A phenylalanine near the C-terminus of the target, a PemK-like protein, stands out at this site, with several hydrophobic side chains of the starting 83-residue minibinder gathered around it.

Target sequence: MIKGKVVLLPFPFDDLSVAKVRPAVCLTEPIGSYNHVVLAFITSQIPPDILETDFVLDARRADFTLTGLKVSSALRLHRLMTVTTSLIRCELGELSSSMKEEVDKRLRNLFEL

Starting binder: GIEIFIEEEFEILEDEDDGELSEMLKIKAYIFKNGELKERVVYFNVDFMRKAEKIYTGESLSDEEVTEIVLKALMELIKKLAQ

Predicted starting complex, target first:
Amino acid sequence: MIKGKVVLLPFPFDDLSVAKVRPAVCLTEPIGSYNHVVLAFITSQIPPDILETDFVLDARRADFTLTGLKVSSALRLHRLMTVTTSLIRCELGELSSSMKEEVDKRLRNLFEL
Amino acid sequence: GIEIFIEEEFEILEDEDDGELSEMLKIKAYIFKNGELKERVVYFNVDFMRKAEKIYTGESLSDEEVTEIVLKALMELIKKLAQ
Repeated sequence: MIKGKVVLLPFPFDDLSVAKVRPAVCLTEPIGSYNHVVLAFITSQIPPDILETDFVLDARRADFTLTGLKVSSALRLHRLMTVTTSLIRCELGELSSSMKEEVDKRLRNLFEL
Repeated sequence: GIEIFIEEEFEILEDEDDGELSEMLKIKAYIFKNGELKERVVYFNVDFMRKAEKIYTGESLSDEEVTEIVLKALMELIKKLAQ
């Protein structure tokens, strides 16, 4: 089960030389025969204007260390991506049950569910 | 019920972390619920998907293929959230 995992996504540069790495949260289980997963990006550059769809992962939370992140970060739920699971290289950790509920709540609000 | 109509458009946006330009598929959802229309915007980064496909298969995904993959993934996400 991959939903709720905090992962690293290697992004290859145009010249294929060095991949930059971005943390993300898996929002789904694998979808379809090619195992695509929807992910939301995590940023340490916490936006000054927090949107209703943003979820701040505060490093002071008791459950923060489960994520494998090192600093307070924001999960931008209006900025997603999808990749095949074969491109997920590293699992850093997992959202807690409480964090997973906050994410699902914000996603349901985003789509009026 | 709920009715959802979707429009999509490719855009180039700055990456929030490093300022580099990335190709995004902008999804505008028109949601009709209880006689009220609401508009929601979600962006999918498609830059990685295109680059990875080119690296691993030697072929680039078309705009239509990218759109289809994103929309299928989005609809499945919405379906699971609605359960």

That residue is target Phe111. Nearby, the binder's third strand pairs with the backbone of target His78 and Leu80, while an acidic binder loop meets a basic patch. All structures and outcomes here are computed predictions, with no experimental check.

The first variant changes binder Glu16 to Asp, Phe48 to Tyr and Met49 to Leu, and predicted binding is stronger. In the loop, Asp16 keeps the salt bridges to target Arg76 and Arg79. On the first helix, Tyr48 holds the same hydrophobic patch, adding contact with target Pro12 and a hydrogen bond to the Pro10 backbone, while Leu49 only grazes the target. No substitution can be credited alone, and all three enter the running best.

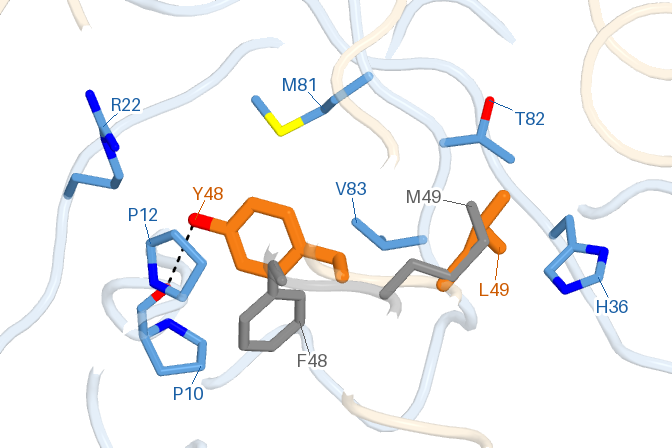
Phe48 to Tyr and Met49 to Leu, with old side chains gray, new ones orange and target residues, including Pro10, Pro12 and Thr82, blue. These views use one predicted model apiece and draw its polar contacts as dashes; the text follows the consensus of the predictions, so the two can differ.

Ala73 to Trp, on the second helix, is predicted to bind much worse. Alanine lies just within reach of target Ile31, Val38 and Thr82. Tryptophan presses against Ile31, His36 and Thr82, while binder Ile69 and Lys72 lose their contacts, suggesting that the ring crowds its neighbours.

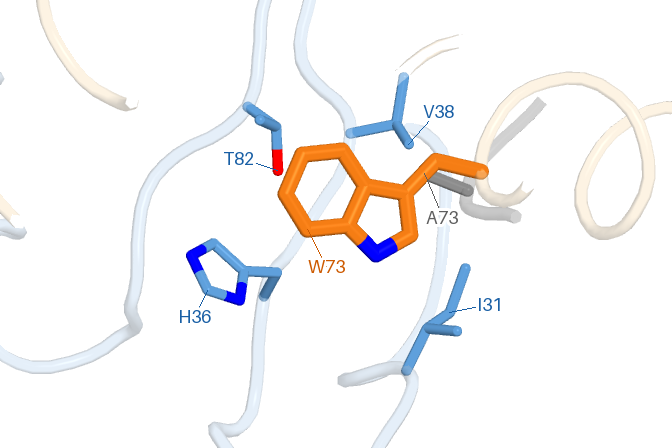
Ala73 to Trp beside target Ile31, His36, Val38 and Thr82.

Changing Tyr48 to Leu leaves predicted binding about the same. Leucine gives up the hydrogen bond to target Pro10 but still covers Phe11, Val83 and Leu87, and reaches Phe13. The patch apparently accepts aliphatic as well as aromatic packing. Tyrosine stays.

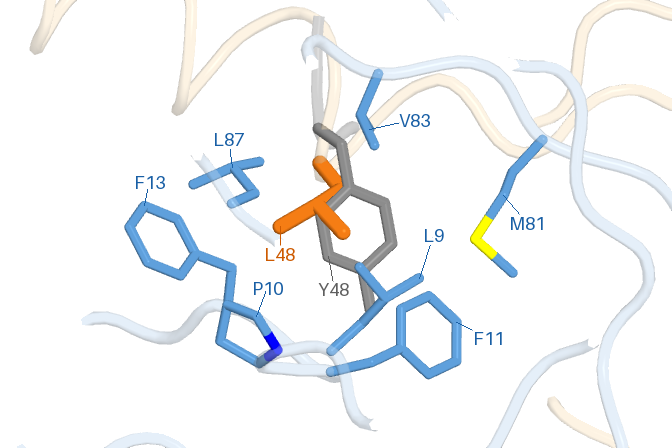
Tyr48 to Leu among target Phe11, Phe13, Val83 and Leu87.

Glu20 to Leu, on the second strand, makes little difference to predicted binding. Glutamate has no steady partner, whereas leucine meets target Phe13. Contacts elsewhere are both gained and lost, and the substitution is not kept.

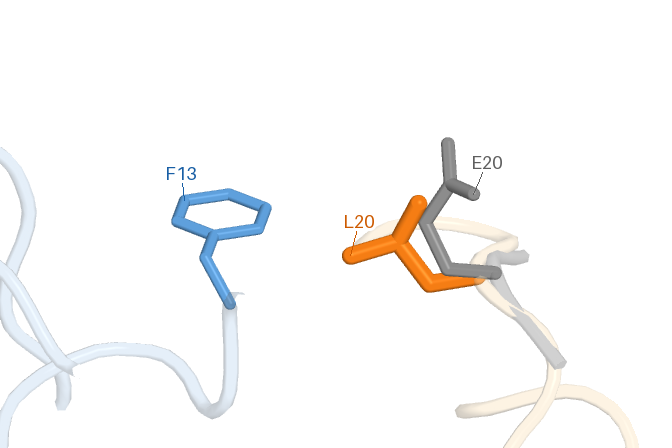
Glu20 to Leu next to target Phe13.

With Phe44 to Met, on the third strand, predicted binding is essentially unchanged. Methionine loses target Val38 but still lies against Leu80 and Met81, so a flexible hydrophobic chain seems an adequate stand-in. The running best retains phenylalanine.

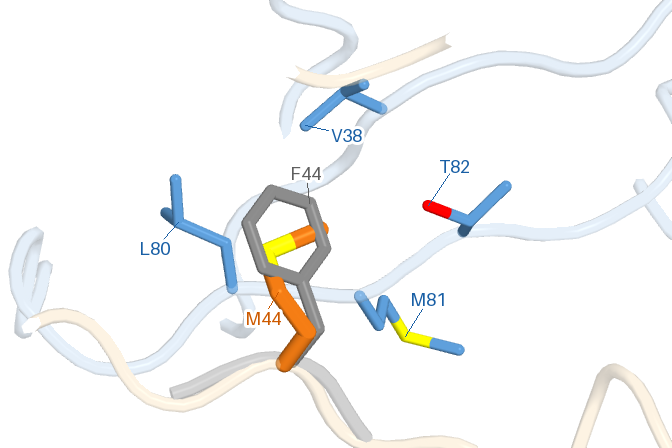
Phe44 to Met with target Val38, Leu80, Met81 and Thr82.

Next door, Tyr43 to Leu is predicted to impair binding severely. Tyrosine rests on target Arg79 while its backbone pairs with His78 and Leu80. With leucine, the binder shifts and this position has no lasting contact. Leucine could form the same backbone bonds, so the aromatic side chain may help hold the strand in place.

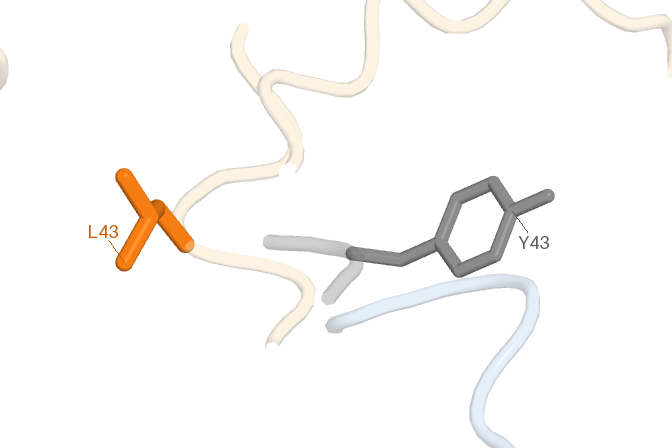
Tyr43 to Leu, with the old binder laid onto the new pose and no target residue close enough to draw.

A variant combining Leu13 to Ile, Lys38 to Ala and Tyr48 to Phe is predicted to bind worse. On the first strand, position 13 skims target Arg79 either way. On the third, Ala38 forfeits the salt bridge to target Glu112, while Phe48 keeps its packing but cannot hydrogen-bond to target Pro10. Either polar loss could matter, but the substitutions are not tested separately.

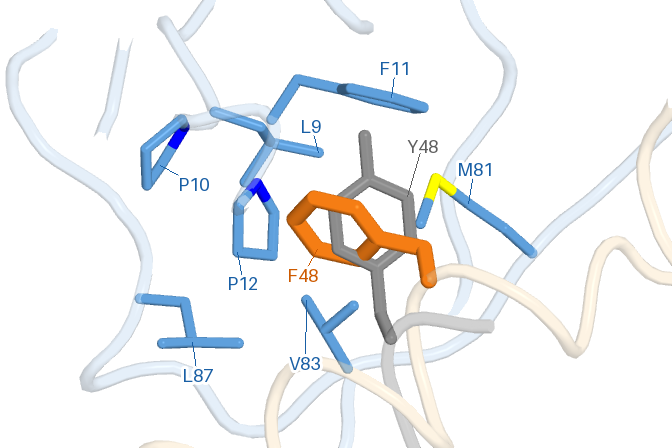
Tyr48 to Phe near target Pro10, Phe11, Met81 and Leu87.

Leu49 to Thr makes predicted binding far weaker. Leucine only brushes target His36 and Thr82, yet the threonine variant cannot be placed reliably on the target. Those contacts do not explain the result; a polar, beta-branched residue may unsettle the binder's first helix.

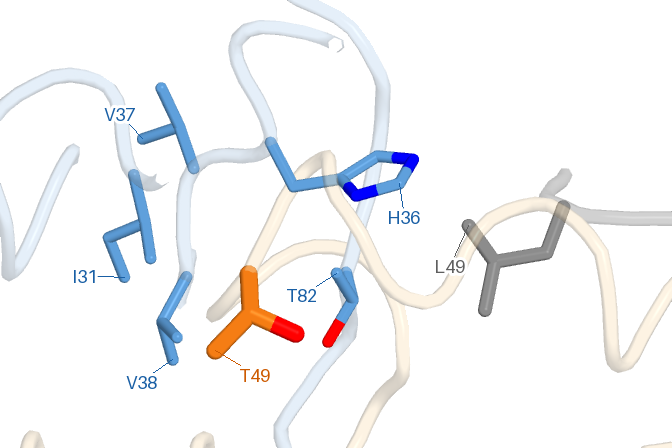
Leu49 to Thr, laid onto the earlier pose, near target His36, Val38 and Thr82.

Ala29 to Leu, on the second strand, is predicted to improve binding. Alanine makes no stable contact, but leucine reaches target Phe111, plausibly burying more of the ring. Binder Lys51 and Ile55 also gain contacts with target Phe11 and Pro12, respectively. Leu29 joins the running best.

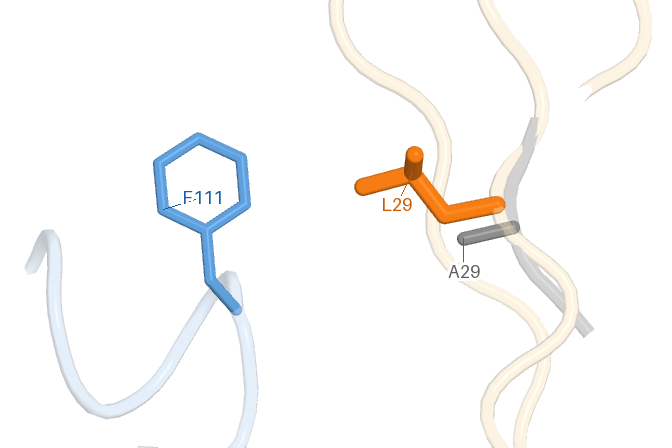
Ala29 to Leu beside target Phe111.

Reversing a first-strand charge with Glu14 to Lys leaves predicted binding much as it is. A backbone hydrogen bond to target Arg79 gives way to a glancing contact, which suggests that neither that bond nor the negative charge is essential here. Glutamate remains.

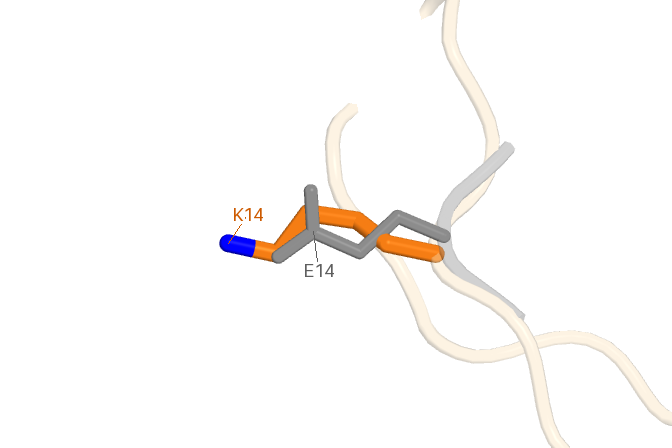
Glu14 to Lys, with no target residue near enough to draw.

Tyr56 to Ala, on the first helix, is predicted to bind about equally well. Packing against target Thr84 and Ser86 disappears, along with a hydrogen bond to the Ser86 backbone. These contacts seem to add little overall, though tyrosine stays in the running best.

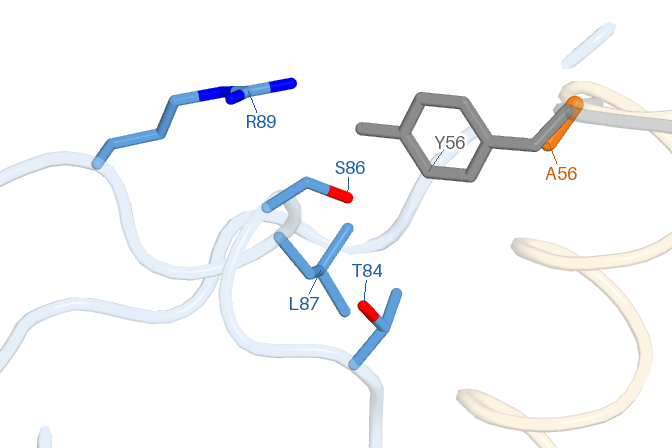
Tyr56 to Ala with target Thr84, Ser86, Leu87 and Arg89.

When Asp17 to Tyr, Lys38 to Gln and Leu77 to Tyr come together, predicted binding is much weaker. Tyr17 removes a loop charge beside target Arg22 and trades a hydrogen bond to Thr43 for a backbone one with Gln45. Gln38 still touches target Glu112 but cannot form the salt bridge. On the second helix, Tyr77 adds target Leu27 and Leu107 to leucine's contacts. Lost charge pairing or crowding could be responsible, but no single cause is isolated.

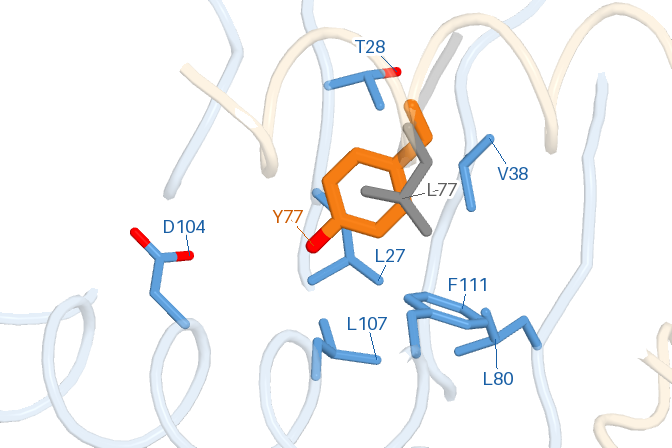
Leu77 to Tyr among target Leu27, Thr28, Leu107 and Phe111.

Phe44 to Gly is predicted to impair binding. The ring covers target Val38, Leu80, Met81 and Thr82, whereas glycine scarcely reaches Leu80. Since methionine is tolerated, the likely requirement is hydrophobic bulk, and glycine may also loosen the strand.

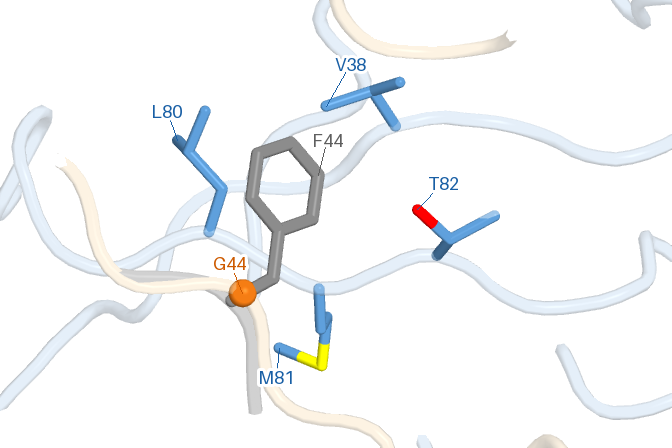
Phe44 to Gly opposite target Val38, Leu80, Met81 and Thr82.

Together, Arg40 to Ser, Ile55 to Asp and Glu76 to Met give weaker predicted binding. On the third strand, Ser40 keeps the hydrogen bond to the backbone of target Leu110 but loses the Glu112 salt bridge. On the first helix, Asp55 gives up packing against target Pro12 and Phe13, a nonpolar surface ill suited to a carboxylate. On the second, Met76 touches target Ile31 as glutamate does. Either loss may contribute.

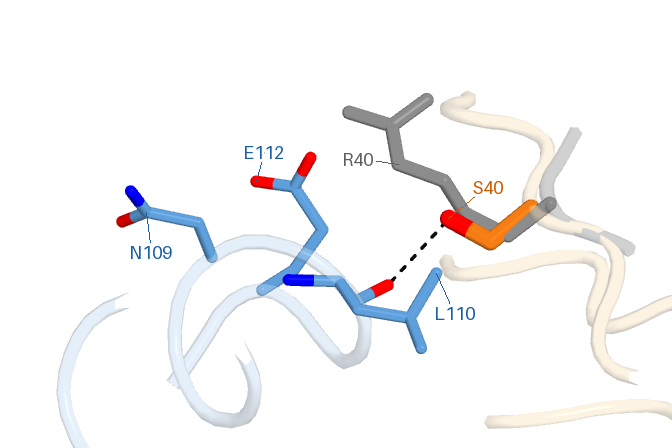
Arg40 to Ser near target Asn109, Leu110 and Glu112.

Val42 to Ile, on the third strand, has no clear effect on predicted binding. The larger side chain keeps target His78 and Leu110 and exchanges Leu80 for Phe111, apparently an even trade. Valine is retained.

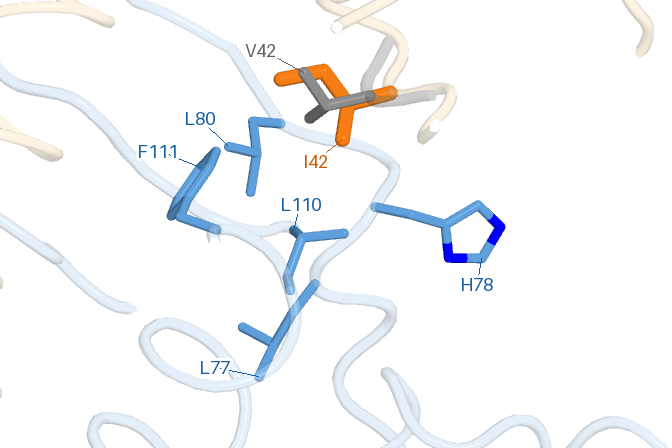
Val42 to Ile with target His78, Leu80, Leu110 and Phe111.

With Thr57 to Phe, on the first helix, the design is predicted to bind better. Threonine has no consistent partner, while phenylalanine lies against target Tyr34 and Thr84, probably extending the buried surface. Binder Glu53 also gains a hydrogen bond to target His36. Phe57 is kept.

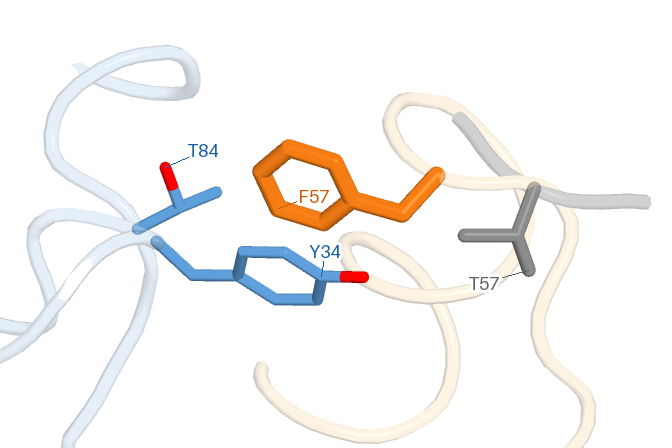
Thr57 to Phe beside target Tyr34 and Thr84.

This last variant is the best overall. It carries Asp16, Leu29, Tyr48, Leu49 and Phe57, and its predicted binding is far stronger than that of the starting design.

Final binder: GIEIFIEEEFEILEDDDDGELSEMLKIKLYIFKNGELKERVVYFNVDYLRKAEKIYFGESLSDEEVTEIVLKALMELIKKLAQ

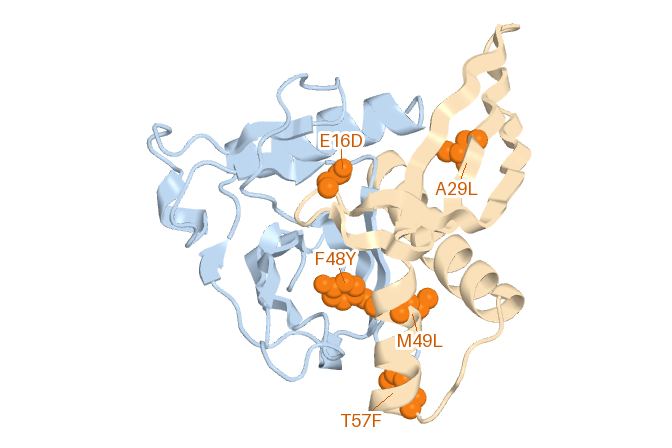
The final complex, with the target pale blue, the binder pale orange and side chains that differ from the start as orange spheres.

For this target, the predictions favor a binder strand paired with target His78 and Leu80, carrying tyrosine at binder position 43 and a sizeable hydrophobic side chain at 44. Around it, they favor leucine at 29 against target Phe111, an aromatic residue or leucine at 48 over target Phe11 and Leu87, and phenylalanine at 57 against target Tyr34.

They also appear to favor an acidic loop facing target Arg22, Arg76 and Arg79, and basic residues at binder positions 38 and 40 facing target Glu112, although that evidence comes from combined substitutions. Binder positions 14, 20, 42 and 56 tolerate the changes tried. The choices predicted to hurt binding, and so to avoid, are a bulky ring at 73, leucine at 43, glycine at 44 and threonine in place of the hydrophobic residue at 49.